# Substitutions in a minibinder modelled against a Flavobacteriaceae lipocalin-like protein

## The starting complex

The starting design was a 65-residue minibinder directed at a lipocalin-like domain-containing protein from Flavobacteriaceae. All structures and effects on binding described here were computational predictions, and none was measured.

Target sequence: MKNYLRPFLLVIVFVSCSNNDDDIDNQLVGSWNWLESSGGIAGSTTTPTSTGNTISVVISTNSLKQFTNGNLTFETNYTIEVRKSEIFGGQREMIIYENGFKQSFERKGNKLILYGECNDCFQSEYEKG

Starting binder sequence: QKYPAGYVKFDDDDLKPGEVIVVDKDGKETIRDLQFLALDSPSAAPRFYLDENNVIKSIPESELQ

Backbone model:
């Protein structure tokens, strides 16, 4: 009877091989706290300190909500699609908002950086909450 | 198709990065901090609207035409 549980451990390992279902999760999903935005022709920078605003973003698999000072202020649907990026110079996964706008992104550990896809657009930096 | 009474403007030299102008149903303008999109292009304005709960939302691309 004691050895009966060992086959369950093998089944658990076999289920770990099924982690291919994690392919539907994306690097964006989670809660994110805004750290700063920068860019434009003048190279301006904004932060929670400079604006007096605390901003968080909750990203789900296909939707996104921005909260400003605890209040919902922006909500949209989105997809991830492979498109040409002007920022990174080539095809890469990008955020495609339901209104047709797009952003490129980088996930660096607990940091998420979003890039506007135009000359002199802004970038915004977030930390996982 | 008609979208709610309010809309969003990006076309103002006084805006800081991530700021937008929100125009409510009565034409009152306020500045709102929309940092997630990192947008400052005037061409973005017709693609967003302000709903009756004061939340900025995206207009589906199929409805822009």
């Amino acid at each position: 009877m004691k050895n009966y549980l060992r086959p369950f451990l093998l089944v658990i390992v076999f289920v770990s091989c099924s982690n291919n279902d994690d392919d539907i999760d994306n690097q964006l999903v989670g809660s994110w706290n805004w750290l700063e935005s920068s860019g434009g022709i003048a190279g301006s920078t904004t932060t929670p300190t400079s604006t007096g605003n605390t901003i968080s973003v909750v990203i789900s698999t296909n939707s996104l909500k921005q909260f400003t000072n605890g209040n919902l202020t922006f909500e949209t649907n989105y997809t991830i699609e492979v498109r040409k990026s002007e920022i990174f110079g080539g095809q890469r996964e990008m955020i495609i908002y339901e209104n047709g706008f797009k952003q490129s992104f980088e996930r660096k550990g607990n940091k998420l950086i979003l890039y506007g896809e135009c000359n002199d657009c802004f970038q915004s930096e977030y930390e996982k909450g | 198709q008609k979208y709610p009474a309010g809309y969003v403007k990006f076309d103002d030299d006084d805006l800081k990065p991530g700021e937008v102008i929100v125009v409510d149903k009565d034409g009152k303008e306020t500045i709102r901090d929309l940092q997630f999109l990192a947008l400052d292009s005037p061409s973005a304005a017709p693609r967003f609207y302000l709903d009756e709960n004061n939340v900025i939302k995206s207009i589906p691309e199929s409805e822009l035409q």

The binder lay mostly against the target's strands. Its segment from Arg32 to Ala38 ran across a largely hydrophobic surface that included target Trp34, Ile55, Phe74 and Tyr126. A binder strand paired, through the backbone of Ile56, with target Thr73 and Glu75, while binder Arg47, Ser58 and Glu61 met the target loop at Glu98 and Asn99. Each mutant was built on, and compared with, the best design up to that point, called the working design.

## The aromatic patch and its margins

The first substitution, F48T, replaced a binder ring that rested on target Phe74 and Phe101. In silico, affinity declined steeply relative to the working design. No reliable pose was obtained, probably because a small, polar threonine could not cover two aromatic side chains.

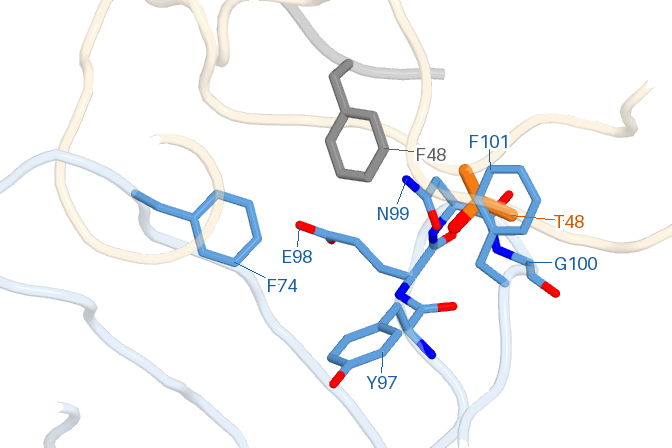
F48T overlaid on the earlier pose near target Phe74 and Phe101, with the old side chain in gray, the new one in orange and target residues in blue. Each close-up shows one of several predicted models, with close polar atoms joined by dashes; the discussion ignores those that don't recur across predictions.

A44G, S58R and P60F were made together. Binder Ala44 had no stable contact, Ser58 hydrogen-bonded to target Thr76 and lay against Glu98 and Asn99, and Pro60 grazed the latter two. Predicted binding was greatly reduced. The complex could not be modelled with confidence; crowding at the target loop or a helix loosened by glycine were both plausible, but could not be separated.

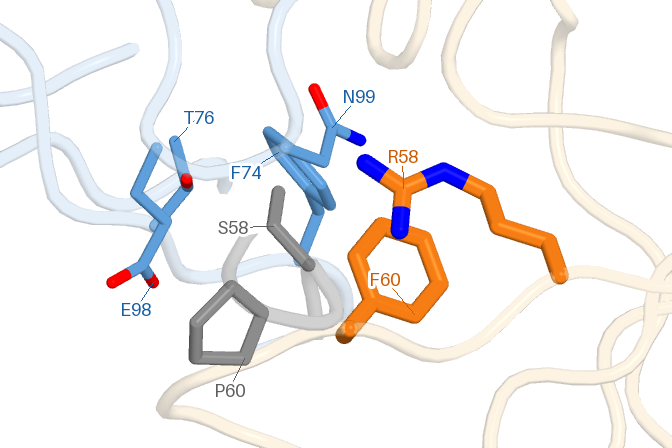
S58R and P60F overlaid on the earlier pose near target Thr76, Glu98 and Asn99.

N54E altered a binder strand residue that only brushed target Thr73. With this substitution, affinity was expected to stay put, and it was not retained. Glutamate remained just as peripheral, which probably left its charge with little influence, although binder Asp40 gained a contact with target Cys121.

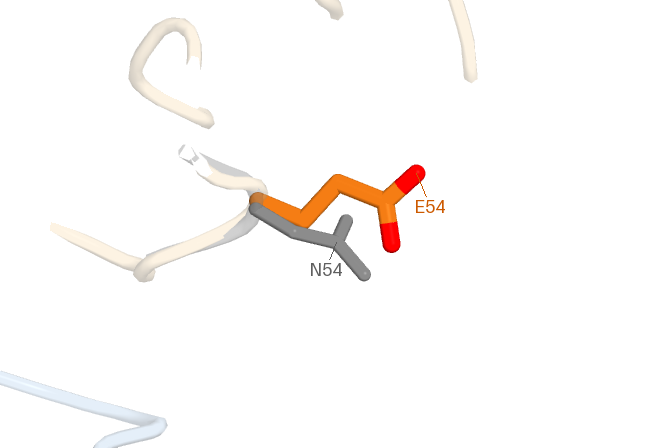
N54E, with no target residue close enough to be drawn.

L39A shortened a binder loop residue that lightly touched target Phe122. The computed outcome was a loss of engagement. Alanine only skimmed target Cys121, suggesting that hydrophobic bulk was useful here despite leucine's sparse contact.

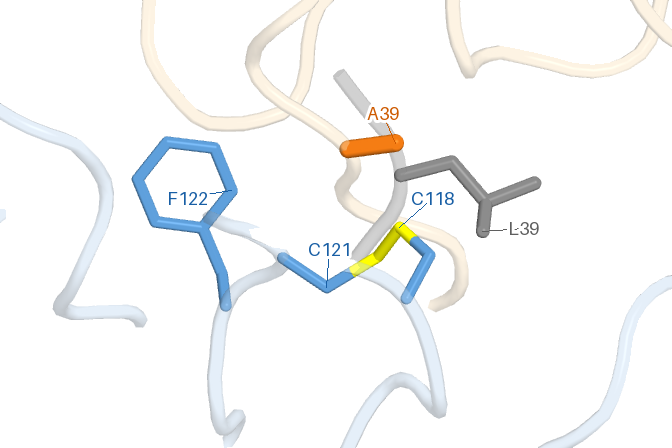
L39A beside target Cys118, Cys121 and Phe122.

L64P changed the binder's tail, where leucine just reached target Asn99. The mutant was predicted to hold the target equally tightly and was set aside. Proline made no lasting contact. Binder Arg47 lost its packing on target Asn99 and Phe101 and a hydrogen bond to Asn99, while binder Pro46 settled on Phe101, perhaps in compensation.

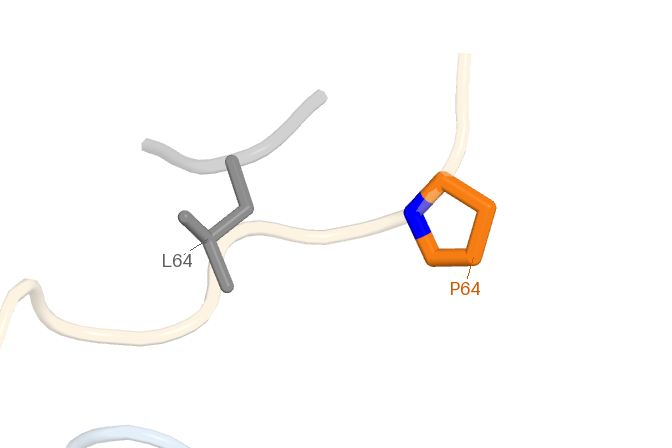
L64P, with the old binder laid onto the new pose and no target residue close enough to be drawn.

## The central loop and the paired strand

The next mutant combined D33Q, F36V and A44F. Binder Asp33 hydrogen-bonded to target Asn53, Phe36 sat among target Val57, Leu64, Gln66, Tyr97 and Tyr126, and Ala44 had no regular partner. Predicted binding went up, and this became the working design. Gln33 kept the Asn53 bond and added packing on target Thr51 and Ile55. Val36 touched target Val57, Leu64 and Phe74, and its backbone bonded to Gln66 and Gln103 as well as Tyr126, as though the smaller side chain let the loop settle closer. Phe44 had no steady contact in this model. The gain could not be assigned to any one substitution.

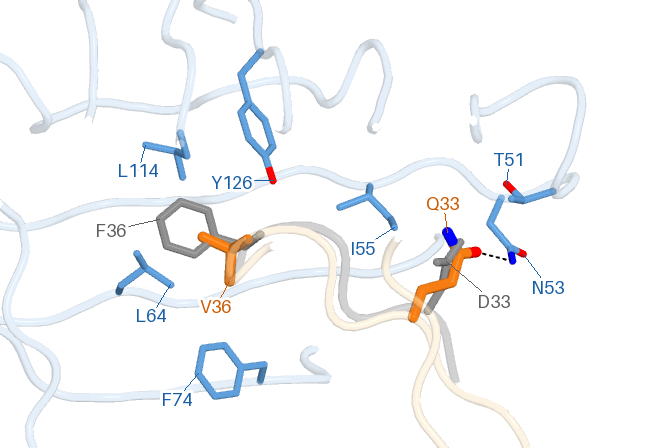
F36V and D33Q among target Thr51, Asn53, Ile55, Leu64, Phe74 and Tyr126.

Q33H then replaced the glutamine that touched target Thr51, Asn53 and Ile55. In silico, affinity was on par with the working design, so glutamine stayed. Histidine kept Thr51 and the backbone bond to target Gln66 but lost the other two contacts, which were therefore probably dispensable.

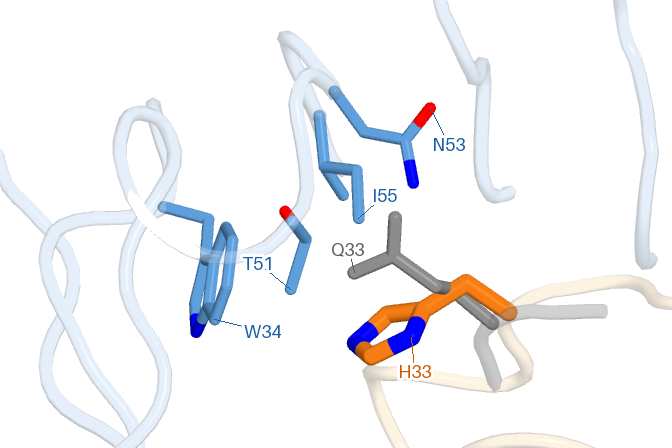
Q33H near target Trp34, Thr51, Asn53 and Ile55.

D40M exchanged a binder loop aspartate that now lay against target Phe122. Modelled binding was, tentatively, unchanged, and aspartate was kept. Methionine made the same contact, so a nonpolar side chain apparently offered nothing extra there.

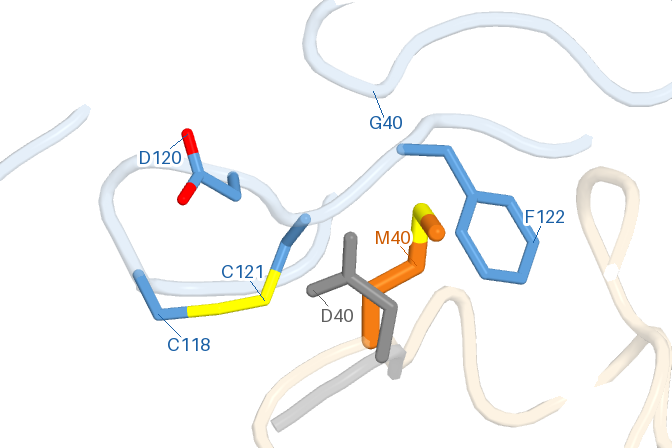
D40M near target Asp120, Cys121 and Phe122.

I56V removed one methyl group from the binder residue that paired with target Thr73 and Glu75 and packed on Phe74. Affinity was expected to increase, and Val56 entered the working design. Valine, also β-branched and suited to a strand, made the same contacts, so these did not explain the gain.

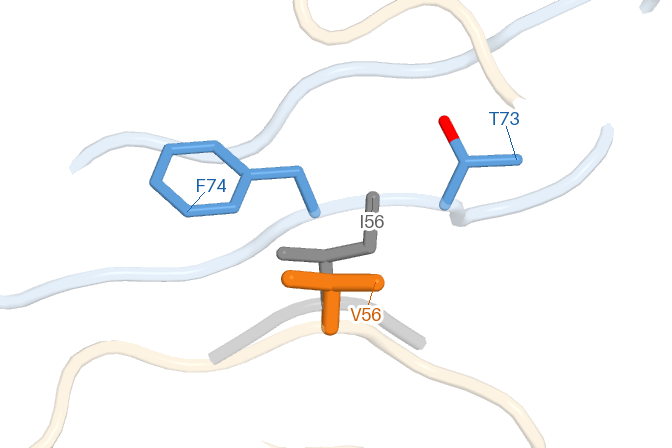
I56V beside target Thr73 and Phe74.

S58L removed the binder hydroxyl that bonded to target Thr76, beside Glu98 and Asn99. The predicted outcome for engagement was no change, and serine was retained. Leucine touched all three and also reached target Phe74 and Tyr97. This wider packing may have been offset by the loss of the Thr76 bond and of backbone bonds from binder Leu37 and Arg47.

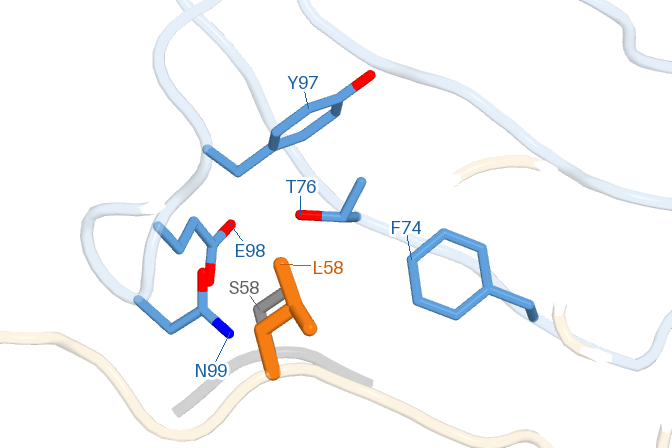
S58L among target Phe74, Thr76, Tyr97, Glu98 and Asn99.

## The binder's helix and tail

F44P replaced a helical binder residue that, in the current working design, rested on target Phe101. The target was predicted to be held more weakly. Proline made no stable contact, and binder Asp40 left target Phe122. Loss of the ring, distortion of the helix, or both may have been responsible.

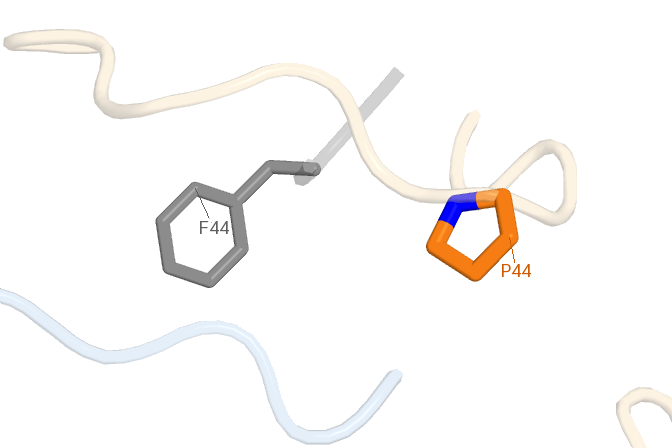
F44P, with the old binder laid onto the new pose and no target residue close enough to be drawn.

L64K returned to the tail leucine at the edge of target Asn99. Computed binding went down. Lysine found no steady partner, and binder Leu37 lost its contact with target Tyr97. Proline had also lacked a partner here without a penalty, in an earlier design, so the local contacts did not account for the decline.

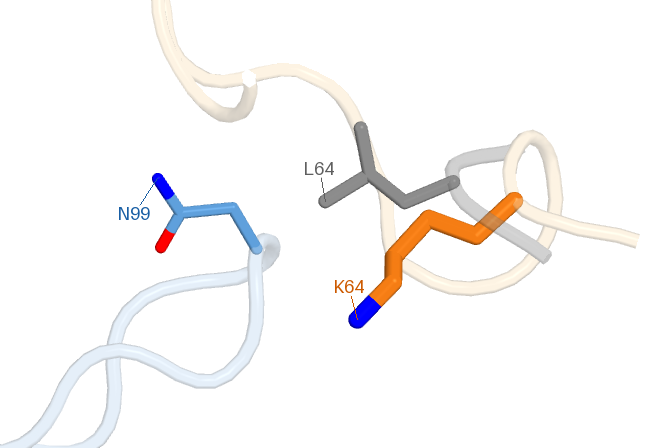
L64K near target Asn99.

## The loops across the target's sheet

L34T altered a binder loop leucine that packed on target Phe74. In silico, affinity fell far below that of the working design. Threonine did not hold that contact, binder Arg32 lost its bond to target Thr73, and binder Gln33 released target Thr51 and Asn53. Leucine thus seemed to position its neighbours too.

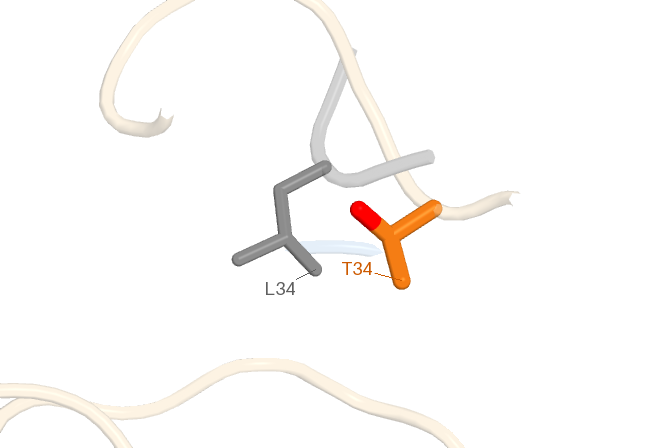
L34T, with the old binder laid onto the new pose and no target residue close enough to be drawn.

P17S changed a separate binder loop, where proline touched target Phe122. Predicted binding appeared unchanged, and the substitution was not carried forward. Serine kept that contact and hydrogen-bonded to target Ser44, but small gains and losses elsewhere may have left no net benefit.

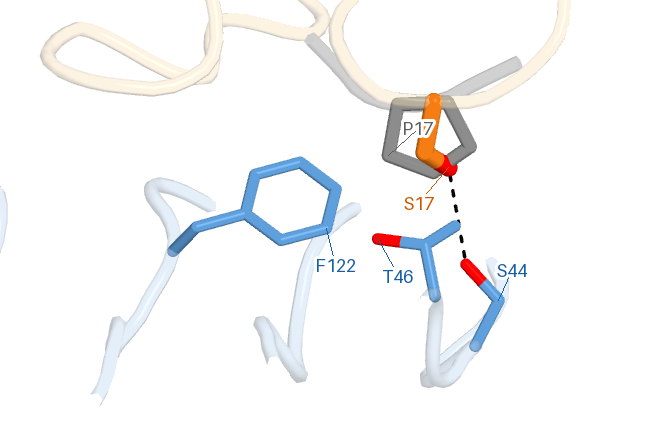
P17S near target Ser44, Thr46 and Phe122.

L34A cut the binder leucine on target Phe74 down to a methyl group. Affinity was expected to decrease sharply. Alanine still touched the ring, yet binder Gln33 lost its bond to target Asn53 and binder Gln35 left target Ile55. Taken with the threonine result, this suggested that the loop needed leucine's size and shape, and that contact alone was insufficient.

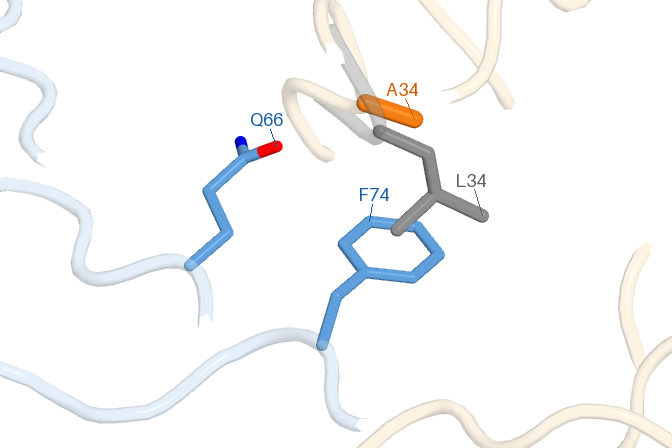
L34A near target Gln66 and Phe74.

Q33Y, L34F and Q35P replaced three consecutive binder residues. Gln33 touched target Thr51, Asn53 and Ile55, Leu34 touched Phe74, and Gln35 packed on Trp34 and Ile55 while bonding to Ser37 and Gln66. The modelled outcome was a large loss of engagement. Much of the packing survived, but Tyr33 lacked the Asn53 bond, Pro35 lacked both of glutamine's bonds despite a new one to target Ser124, and binder Arg32 and Val36 each lost a bond. Proline, which has no backbone NH, may have disturbed this network, although none of the three substitutions was tested alone.

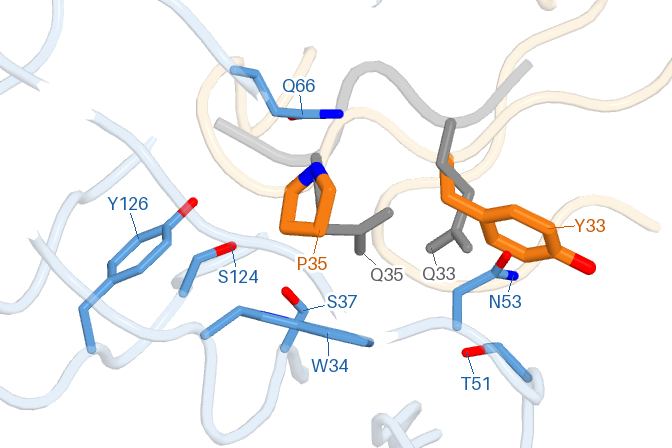
Q35P and Q33Y near target Trp34, Ser37, Thr51, Asn53 and Gln66.

L37E introduced a charge where binder leucine lay against target Phe74, Tyr97 and Phe101. The target was predicted to be held far more weakly. No dependable pose emerged, most likely because burying a carboxylate among aromatic rings is costly.

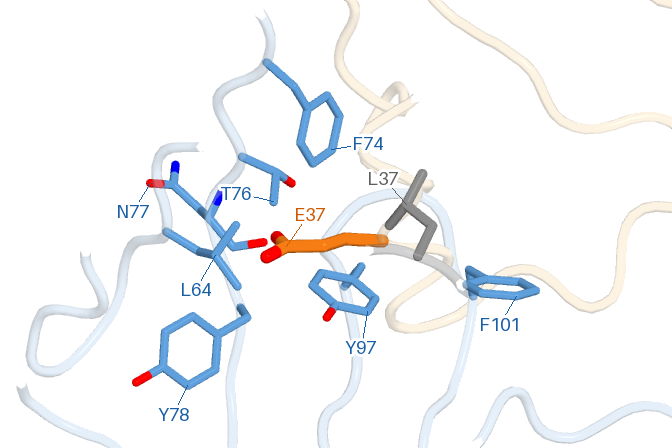
L37E overlaid on the earlier pose near target Phe74, Tyr97 and Phe101.

R32E, Q33G and D40S were combined. Binder Arg32 bonded to the backbone of target Thr73, Gln33 contacted Thr51, Asn53 and Ile55, and Asp40 touched Phe122. Computed binding went down steeply. The binder could not be placed with confidence. Glutamate could not donate arginine's hydrogen bond and glycine may have slackened the strand, but the individual contributions remained unknown.

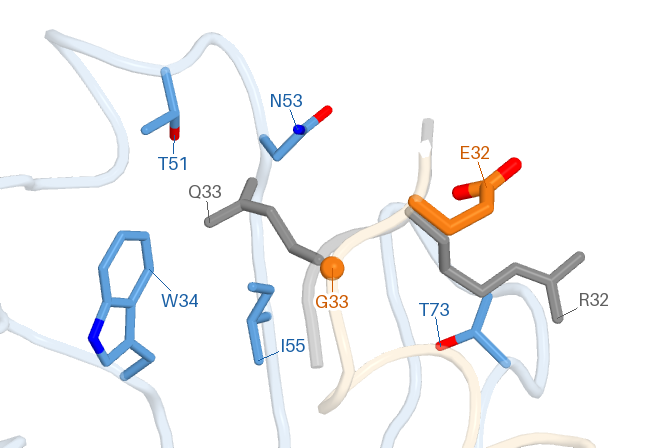
Q33G and R32E overlaid on the earlier pose near target Thr51, Asn53, Ile55 and Thr73.

L39F enlarged a binder loop leucine that by now packed on target Phe101. In silico, affinity improved over the working design, and the substitution was adopted. Phenylalanine kept that contact, while binder Asp40 gained packing on target Gly40 and Ile41 and a backbone bond with Asp120. In keeping with the predicted loss on shortening to alanine, bulk here probably helped seat the loop.

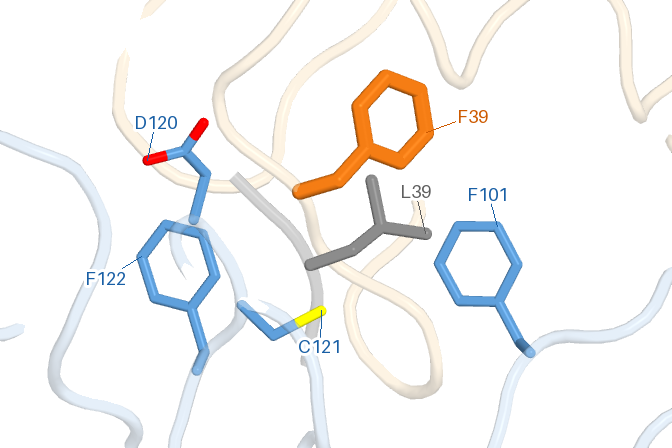
L39F near target Phe101, Asp120, Cys121 and Phe122.

## The interface as a whole

The best design carried D33Q, F36V, L39F, A44F and I56V. It was predicted to bind far better than the starting design, with a confidently modelled interface.

Final binder sequence: QKYPAGYVKFDDDDLKPGEVIVVDKDGKETIRQLQVLAFDSPSFAPRFYLDENNVVKSIPESELQ

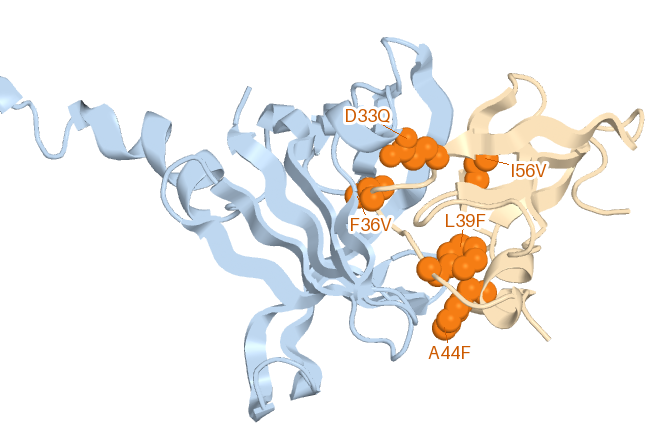
The final complex, with the target in pale blue, the binder in pale orange and side chains that differ from the start as orange spheres.

The predictions favored hydrophobic cover of target Phe74, Tyr97 and Phe101, supplied chiefly by binder Leu34, Leu37 and Phe48 and supported by phenylalanines at 39 and 44. They also favored valine at binder position 56, in the strand paired with target Thr73 and Glu75. Gln33 and Val36 suited the central loop, although they were only introduced jointly with Phe44. The hydrogen bonds of binder Arg32 and Gln35 seemed worth preserving, on evidence from combined mutants alone. Binder positions 17, 33, 40, 54 and 58 each accepted an alternative without benefit. The models argued against small residues at 34, 39 and 48, a negative charge at 37, proline at 44 and lysine at 64.